Scientist: The target is an endonuclease/exonuclease/phosphatase domain-containing protein from Bacilli.

Target sequence: MKFLTLNTHSWMEEDPLIKLNNLCDAITRYSFDVIALQEVNQLMTSPIVDQSLLITFSPTNNEHPIKEDNFAFLLQQELQKNGLEYYWTWEPSHIGYDRYDEGVAVLSLKPIQETRSFFASENTAYTDYKSRKVIGIKSENQWFFNLHLGWWQDEHDSFPGQWEKCTALFDTLKGPIFLLGDFNNPAHIRHEGYELVTQNWFDTYHLAEQKDNGLTVAEAIDGWAENQSGLRIDYIFANQPVKTTSSQVIFNNINEPIVSDHFGVVVEIASYT

Starting minibinder: MRRYSNRELVALLAALGFQLDREDRRDPDSGASRRRRRQIRRLLAQAPDGAAVVASMSPADRAALQRLANR

Here is the predicted structure of the unmutated complex.
Amino acid sequence: MKFLTLNTHSWMEEDPLIKLNNLCDAITRYSFDVIALQEVNQLMTSPIVDQSLLITFSPTNNEHPIKEDNFAFLLQQELQKNGLEYYWTWEPSHIGYDRYDEGVAVLSLKPIQETRSFFASENTAYTDYKSRKVIGIKSENQWFFNLHLGWWQDEHDSFPGQWEKCTALFDTLKGPIFLLGDFNNPAHIRHEGYELVTQNWFDTYHLAEQKDNGLTVAEAIDGWAENQSGLRIDYIFANQPVKTTSSQVIFNNINEPIVSDHFGVVVEIASYT
Amino acid sequence: MRRYSNRELVALLAALGFQLDREDRRDPDSGASRRRRRQIRRLLAQAPDGAAVVASMSPADRAALQRLANR
């Protein structure tokens, strides 16, 4: 099985539809089984998509309509034209840039059996950009969660509090669980979010037989203005040891064109079933 | 050149107008501001009825494009 996580930056990217096409072309070649996308935006004012175009869409427990410019919807439609019919879900957590419903998406080549959605943040106000929702799917009796979590230190909504809410849900679930996303906590910093997660979760990067340097942010971006050496803040974790053949970053202008201010993470897992 | 549907044109023009407004507040004569103005003009020229595309935009996004016309 192949998994992808990518903070897309979506409509905030320069040439966003060219980058959408480059993302679509790569997905078409790799045929990822599960894809987790963060910062997936739609204009709040765009027309609602006709339900006849949402046959493979599964809603979460929120009822936000899909808009015609939803970045995950556009991607799913382009993939369908390429012969890949992804099942998918999307949910926003807040207003981005005073105009977008900003959210997260999960796409799967196999049908979605169940969805989950919850706030990881203490803040639940839709108007607050610090509101953070986690979504997950169950597919082939395995759980896949998309996380876009906050920084280690925040006066009222720190990473430890967000992670505690996540684990409270995950502890109620059975079977394999994969966590994919942007954790905003660098792997090289001791006694912060990465170390907190890896107490009980396995980093597929470390399990991988073949791997690159794993850096997902190469230079200064929003929220990391002083970054000069690169960061690994995007991860794929498992709740149990899994045979991992490879882990690599993607969309770094070496293997695939740059499509975001983050690189993606690709992990290949040996099937147990 | 890639051809965009009207809904894609609306979304692109909204994103570019927002980015241009931010860049113009910093430096209206920058290379970035000039590049974004060219991108907007090119997208509007692609549309068979650019007036219909602009009319389907939100009032805020139309206002951003009108500031470009008054440069």
């Amino acid at each position: 099985m192949k998994f992808l996580t990518l903070n897309t930056h979506s409509w905030m990217e320069e040439d966003p539809l060219i980058k959408l096409n480059n993302l679509c072309d790569a997905i078409t070649r790799y045929s990822f089984d599960v894809i987790a996308l963060q910062e997936v935006n739609q204009l709040m004012t765009s027309p609602i998509v006709d339900q006849s175009l949402l046959i493979t869409f599964s809603p979460t427990n929120n009822e936000h309509p899909i808009k015609e410019d939803n970045f995950a919807f556009l991607l799913q439609q382009e993939l369908q034209k390429n012969g890949l019919e992804y099942y998918w879900t999307w949910e926003p957590s807040h207003i981005g840039y005073d105009r977008y419903d900003e959210g997260v998406a999960v796409l799967s080549l196999k049908p979605i059996q169940e969805t989950r959605s919850f706030f990881a943040s203490e803040n639940t106000a839709y108007t607050d950009y610090k509101s953070r929702k986690v979504i997950g799917i169950k597919s082939e009796n395995q759980w896949f969660f998309n996380l876009h979590l906050g920084w280690w230190q925040d006066e009222h909504d720190s990473f430890p509090g967000q992670w505690e809410k996540c684990t409270a849900l995950f502890d109620t679930l059975k079977g394999p669980i994969f966590l994919l996303g942007d954790f905003n906590n660098p792997a090289h910093i001791r006694h912060e979010g990465y170390e907190l997660v890896t107490q009980n979760w396995f980093d597929t990067y470390h399990l991988a037989e073949q791997k690159d340097n794993g850096l997902t942010v190469a230079e200064a971006i929003d929220g990391w203005a002083e970054n000069q050496s690169g960061l690994r803040i995007d991860y794929i974790f498992a709740n149990q040891p899994v045979k991992t053949t490879s882990s690599q970053v993607i969309f770094n202008n070496i293997n695939e064109p740059i499509v975001s201010d983050h690189f993606g993470v690709v992990v290949e897992i040996a099937s147990y079933t | 050149m890639r051809r965009y549907s009207n809904r894609e044109l609306v979304a692109l023009l909204a994103a570019l107008g927002f980015q241009l407004d931010r860049e113009d507040r910093r430096d209206p004569d920058s290379g970035a501001s000039r590049r974004r103005r060219r991108q907007i003009r090119r997208l509007l020229a692609q549309a068979p009825d650019g007036a219909a595309v602009v009319a389907s935009m939100s009032p805020a996004d139309r206002a951003a494009l009108q500031r470009l016309a008054n440069r």

Colleague: All structures and binding effects here are computational predictions, with no experimental measurements behind them.

Scientist: What do Ala11Leu, Leu12Ile and Gln19Arg do in the binder's first helix?

Colleague: Computed binding goes down relative to the starting design, which remains the current lead. The substitutions add bulk, move a branch point and introduce a positive charge. Neither design can be placed reliably on the target, so contacts cannot explain the drop.

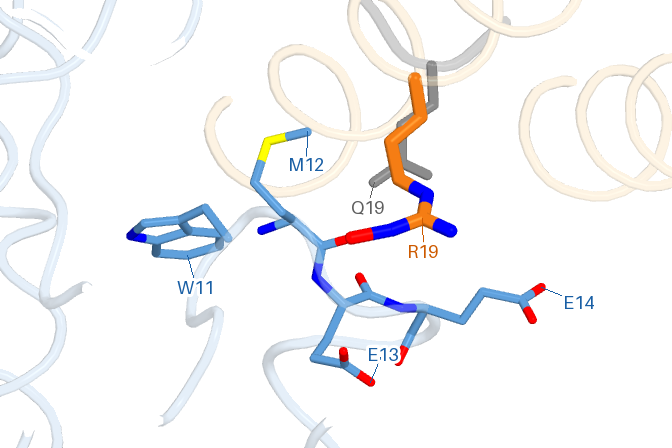
Binder Gln19Arg is shown with target Trp11, Met12, Glu13 and Glu14, with the old side chain gray, the new one orange and target residues blue. Only one of the repeated predictions is pictured each time, with dashes for its possible hydrogen bonds; only those that persist from model to model count as bonds in the text.

Scientist: How about Arg2Ser in the opening loop, with Arg7His and Arg22Tyr in helix 1?

Colleague: This candidate scores below the current lead. It gives up three positively charged side chains, but its docking is too uncertain to say which matters.

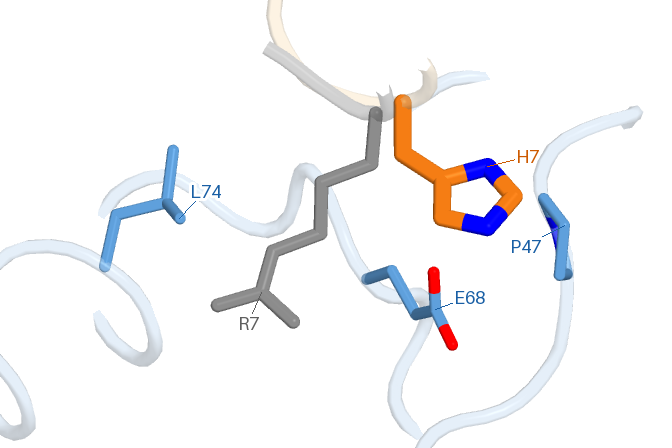
Binder Arg7His appears with target Pro47, Glu68 and Leu74.

Scientist: And Glu8Ile, Ala14Phe and Phe18Asp, all in helix 1?

Colleague: Together they are predicted to diminish binding. Binder positions 8 and 14 become more hydrophobic, while 18 trades its ring for an acid. No clear binding mode emerges.

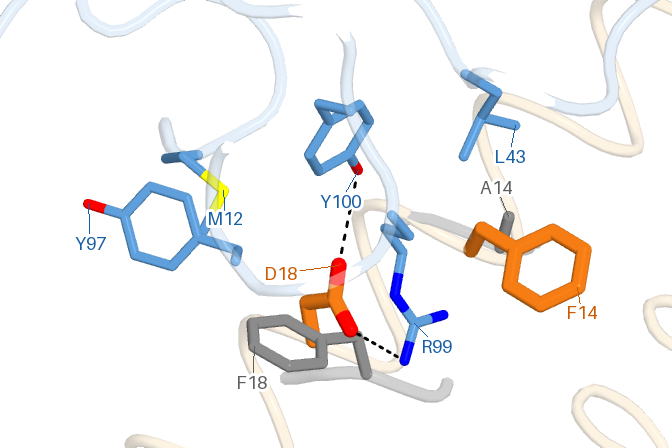
Binder Phe18Asp and Ala14Phe are drawn with target Met12, Leu43, Tyr97, Arg99 and Tyr100.

Scientist: What if that helix takes Leu12Asn, Ala14Gln and Phe18Tyr?

Colleague: The result is expected to be a weaker binder. All three substitutions add polarity, though there are no dependable contacts to interpret.

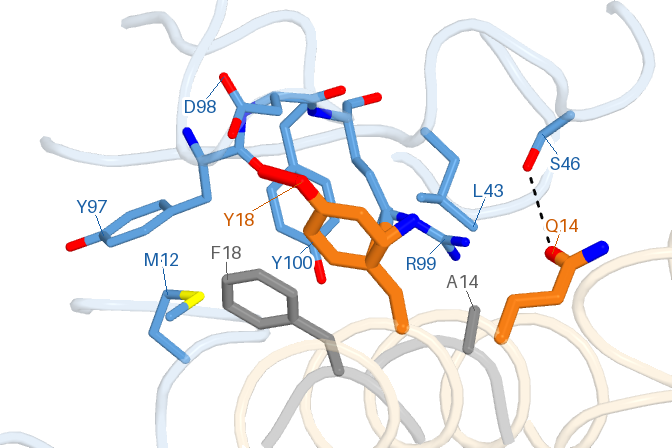
Binder Phe18Tyr and Ala14Gln appear with target residues including Met12, Leu43, Tyr97 and Arg99.

Scientist: Suppose Phe18Tyr comes with Glu8Met and, in helix 4, Ala60Glu.

Colleague: Computed binding goes down. The binder loses an acid from one helix and gains one on another, and its placement stays unresolved.

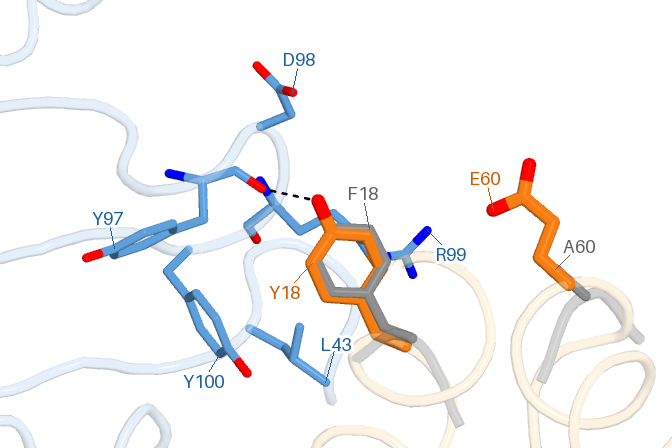
Binder Phe18Tyr and Ala60Glu are shown with target Tyr97, Arg99 and Tyr100, with the old binder overlaid on the new pose.

Scientist: What about Ala14Pro and Ala15Thr in helix 1, plus Arg35Lys in helix 2?

Colleague: That set is predicted to destabilize the complex. Proline tends to disrupt helices, and threonine suits them less than alanine does, but without a trustworthy pose this is only a possible cause.

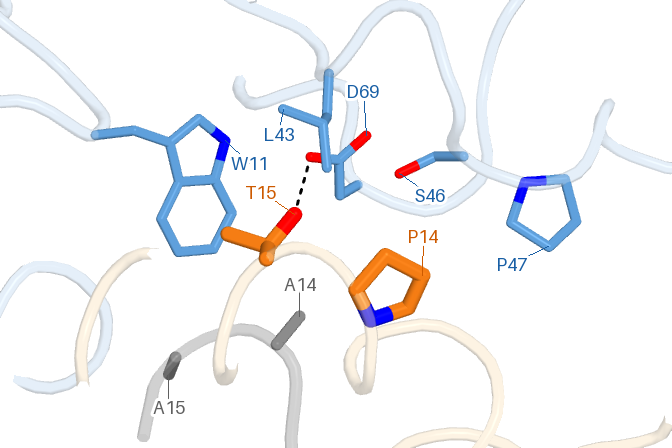
Binder Ala15Thr and Ala14Pro appear with target Trp11, Leu43 and Asp69, with the old binder superimposed on the new pose.

Scientist: How do Arg2Pro and Tyr4Arg in the loop fare alongside Phe18Tyr?

Colleague: The candidate scores below the current lead, still the starting design. Proline restricts the loop's backbone, and a positive charge moves along it. How this meets the target is unclear.

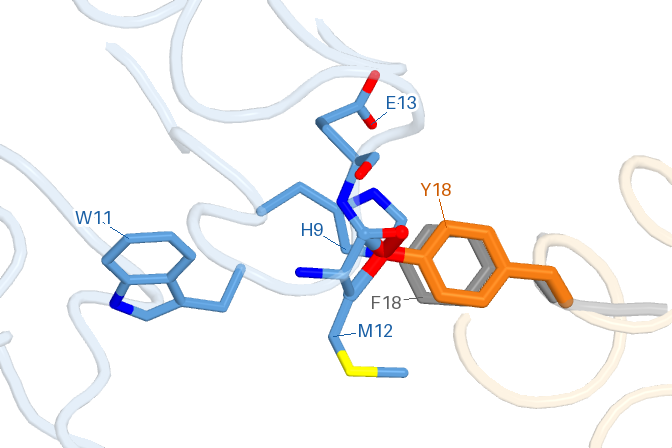
Binder Phe18Tyr is drawn with target His9, Trp11, Met12 and Glu13, with the old binder overlaid on the new pose.

Scientist: And Ala14Glu, Phe18Tyr and Gln19Glu?

Colleague: These are predicted to diminish binding. The binder's first helix becomes more acidic, but the modelled arrangement is too doubtful to supply a reason.

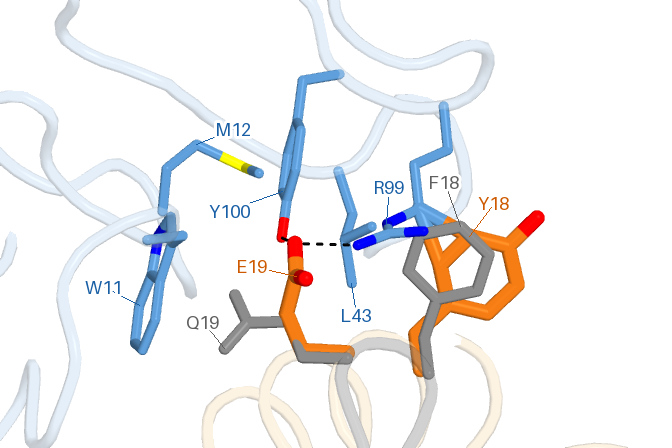
Binder Gln19Glu and Phe18Tyr appear with target Trp11, Met12, Arg99 and Tyr100, with the old binder aligned to the new pose.

Scientist: What happens with Glu8Arg and Asp21Gln in helix 1 and Arg36Leu in helix 2?

Colleague: Computed binding goes up, and this candidate becomes the current lead. It also has a well-defined pose. Binder Arg8 rests against target Glu68 and Phe73, forming a salt bridge with the glutamate. Binder Gln21 just grazes target Arg99, as binder Leu36 does target Pro16. The charge pairing may help, but the three substitutions arrive together, so none can take the credit.

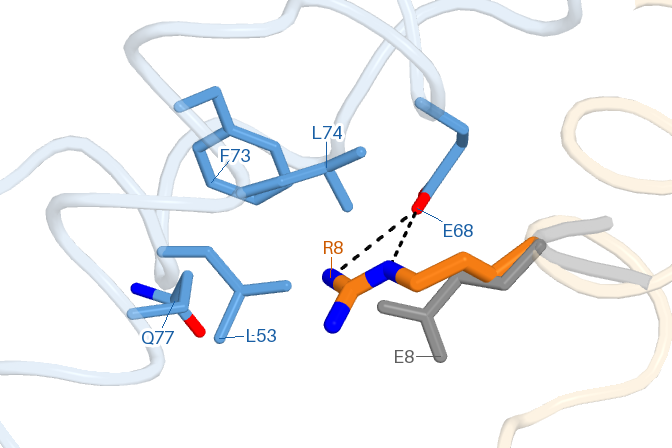
Binder Glu8Arg is shown with target Glu68, Phe73 and Leu74, with the old binder overlaid on the new pose.

Scientist: From there, what do Arg2Lys, Leu12Phe and Gln19Ile do?

Colleague: They are predicted to destabilize the complex, and the pose becomes uncertain again. In the current lead, binder Arg2 pairs with target Glu78, binder Leu12 lies against target Trp11 and Leu74, and binder Gln19 hydrogen-bonds to the target's Trp11 backbone and Tyr100. Isoleucine's side chain cannot make those bonds, and phenylalanine may crowd the surface. Either could contribute.

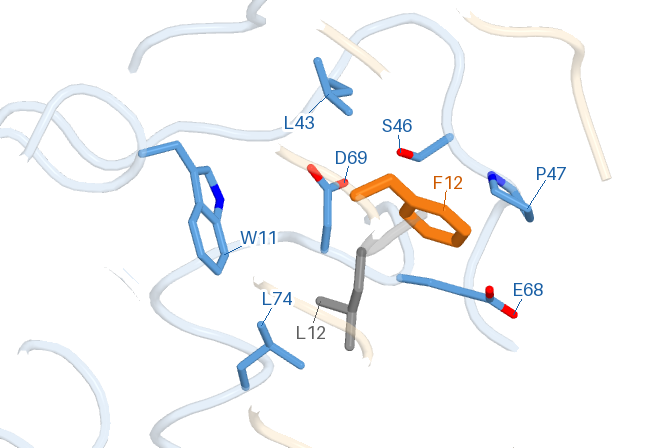
Binder Leu12Phe appears with target residues including Trp11, Asp69 and Leu74.

Scientist: How about Leu12Gly, Phe18Tyr and Ala60Glu?

Colleague: This candidate scores far above the current lead and replaces it. Binder Gly12 only brushes target Trp11 and Leu17, and the pose shifts. The ring at binder position 18, formerly against target Arg99 and Tyr100, now meets Met12, Tyr97 and Arg99, with a hydrogen bond to the Tyr97 backbone. Binder position 60 loses its faint contact with target Arg99.

Elsewhere, binder Tyr4 reaches target Leu17 and binder Arg7 reaches target Phe73 and Leu74, while the binder's Arg2 and Arg8 lose their earlier salt bridges. Removing the leucine may let the helix settle differently. Phe18Tyr and Ala60Glu also occur in a lower-scoring candidate, so any benefit from them seems to depend on context.

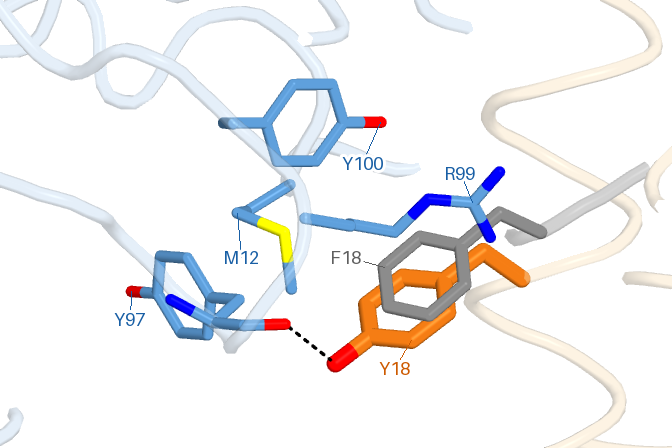
Binder Phe18Tyr is drawn with target Met12, Tyr97, Arg99 and Tyr100.

Scientist: What does Arg8Glu do alone, restoring the starting residue?

Colleague: It is predicted to boost binding greatly, and the current lead now includes it. In the shifted pose, binder Arg8 hydrogen-bonds to target Asn21, touches Leu74 and pairs with Glu78. Binder Glu8 instead lies against target Leu17 and Leu74, close to the like charge of Glu78. That looks unfavorable locally, but binder Arg2 regains its salt bridge to target Glu78, and binder Arg7 gains one to target Glu68. Removing a competing arginine may let those two pair more effectively.

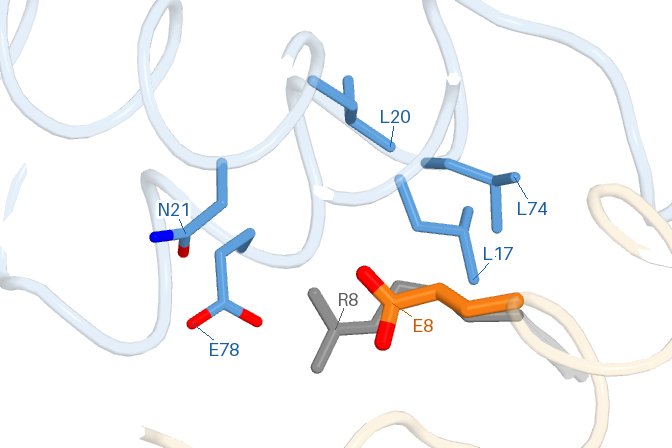
Binder Arg8Glu appears with target Leu17, Asn21, Leu74 and Glu78.

Scientist: And Tyr18Phe by itself?

Colleague: Computed binding is essentially unchanged, so the current lead keeps tyrosine. Phenylalanine loses the hydrogen bond to the target's Tyr97 backbone but retains contact with Met12, Tyr97 and Arg99. This suggests that the hydroxyl adds little to what the ring provides.

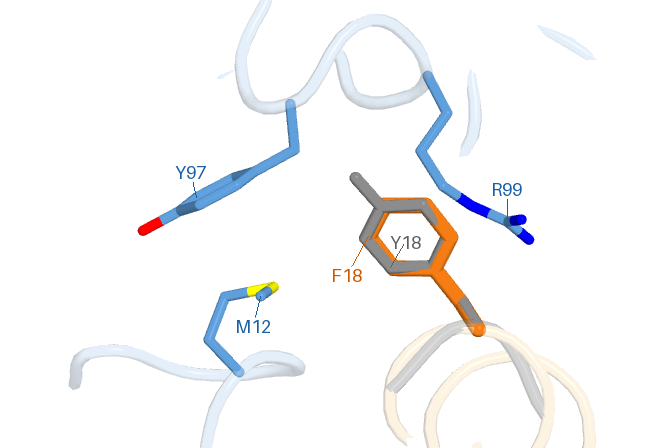
Binder Tyr18Phe is shown with target Met12, Tyr97 and Arg99.

Scientist: What about Arg7Leu and Glu8Ser in helix 1, with Gln39Asn in helix 2?

Colleague: That is expected to be a much weaker binder. Binder Leu7 still touches target Glu68, but loses the salt bridge and the Leu74 contact. Binder Ser8 keeps target Leu17 and also loses Leu74. Binder Gln39 hydrogen-bonds to target Glu14 and the Asp15 backbone, whereas the shorter asparagine bonds only to the Glu14 backbone.

Binder Leu16 gains contact with target Glu14, but binder Arg2 and Tyr18 lose packing against target Glu78 and Met12, respectively. The shorter side chains may collectively loosen the fit.

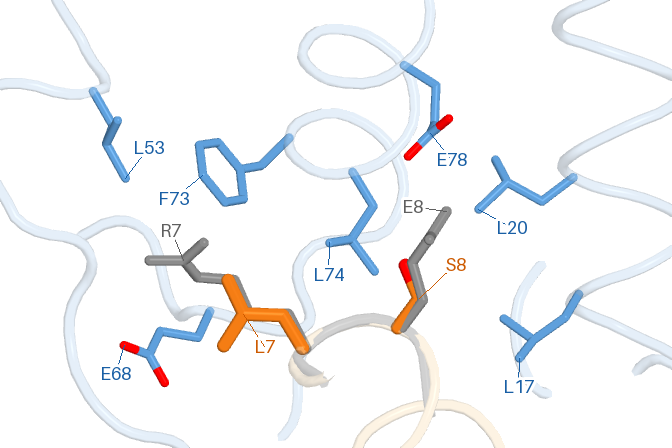
Binder Arg7Leu and Glu8Ser appear with target residues including Leu17, Glu68, Leu74 and Glu78.

Scientist: How do Leu9Phe and Ala14Ser in helix 1 fare with Gln39Arg?

Colleague: Computed binding goes down sharply. Binder position 9 still only skims target Leu17, and binder position 14 stays marginal beside target Leu43 and Arg99. Binder Arg39 replaces glutamine's hydrogen bonds with salt bridges to target Glu14 and Asp15, while binder Leu36 loses its contact with Glu14. Fit may matter more than complementary charge at this acidic loop, though the arginine's effect is not isolated.

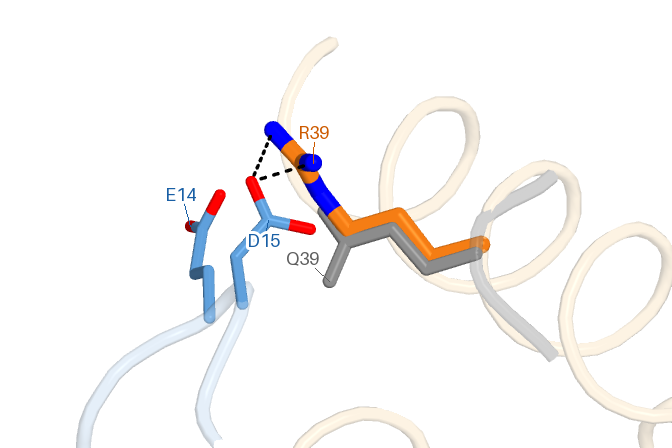
Binder Gln39Arg is drawn with target Glu14 and Asp15.

Scientist: What does Ala11Lys do in helix 1?

Colleague: It is predicted to destabilize the complex severely. Binder Ala11 nestles against target Trp11 and Asp69. With lysine, the binder adopts a different pose, where the new side chain touches target Tyr97 and pairs with target Glu102. The original site probably cannot accommodate a long, charged residue.

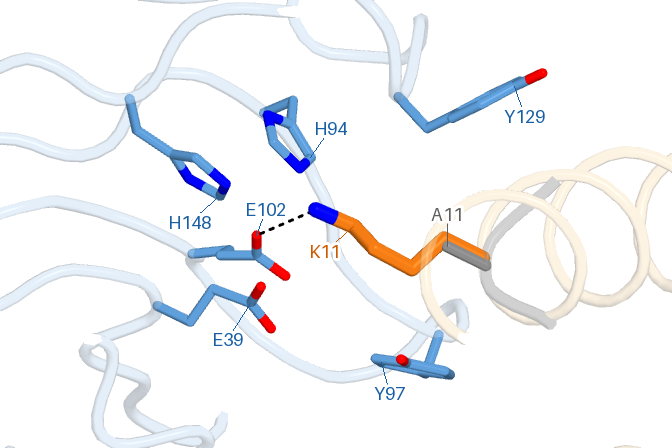
Binder Ala11Lys appears with target residues including Tyr97 and Glu102, with the old binder superimposed on the new pose.

Scientist: And Arg7Leu on its own?

Colleague: It scores about level with the current lead, which keeps arginine. Leucine stays against target Glu68, giving up the salt bridge and the contact with target Leu74 at little apparent cost. The earlier large drop therefore probably involves Glu8Ser, Gln39Asn or the combination of substitutions. This salt bridge is also unlikely to explain the gain from Arg8Glu.

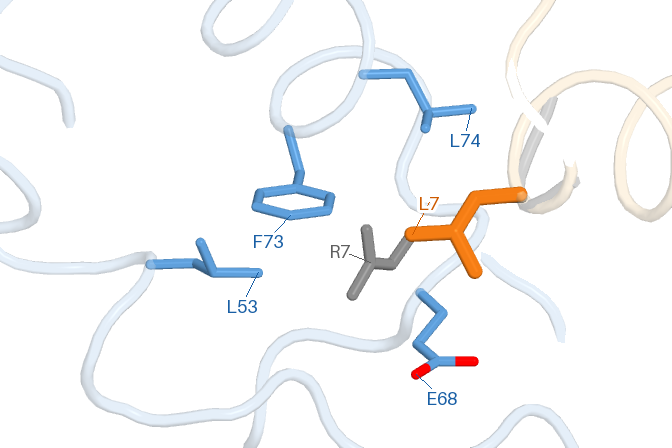
Binder Arg7Leu is shown with target Leu53, Glu68, Phe73 and Leu74.

Scientist: Which design comes out best overall?

Colleague: The candidate produced by Arg8Glu, which is expected to be a far stronger binder than the start. It carries Leu12Gly, Phe18Tyr, Asp21Gln, Arg36Leu and Ala60Glu.

Final sequence: MRRYSNRELVAGLAALGYQLQREDRRDPDSGASRRLRRQIRRLLAQAPDGAAVVASMSPEDRAALQRLANR

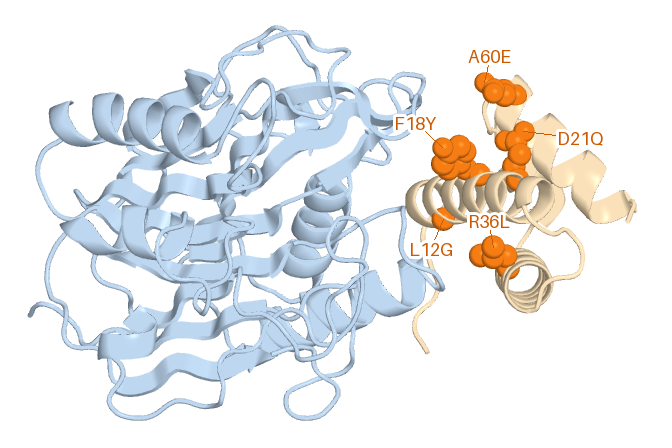
The whole final complex shows the target in pale blue and the binder in pale orange, with side chains that differ from the start as orange spheres.

Scientist: So what does this target want from a binder?

Colleague: The predictions favor a first helix with small residues facing target Trp11, as binder Ala11, Gly12 and Ala15 provide, although only position 11 is varied alone. Binder position 18 accepts either tyrosine or phenylalanine against target Met12, Tyr97 and Arg99. Glutamines at binder positions 19 and 39 supply hydrogen bonds to the target loop running from Trp11 to Asp15, while binder Tyr4 and Leu43 cover target Leu17.

The favored design also pairs binder Arg2 with target Glu78, binder Arg35 with target Glu14, and binder Asp61 with target Arg99. In this pose, binder position 8 prefers glutamate to arginine, while position 7 tolerates leucine. The predictions argue against lysine at binder position 11 and, less directly, against bulk at 12 or replacing the glutamines at 19 and 39. They give little support to adding a salt bridge at the expense of the surrounding fit.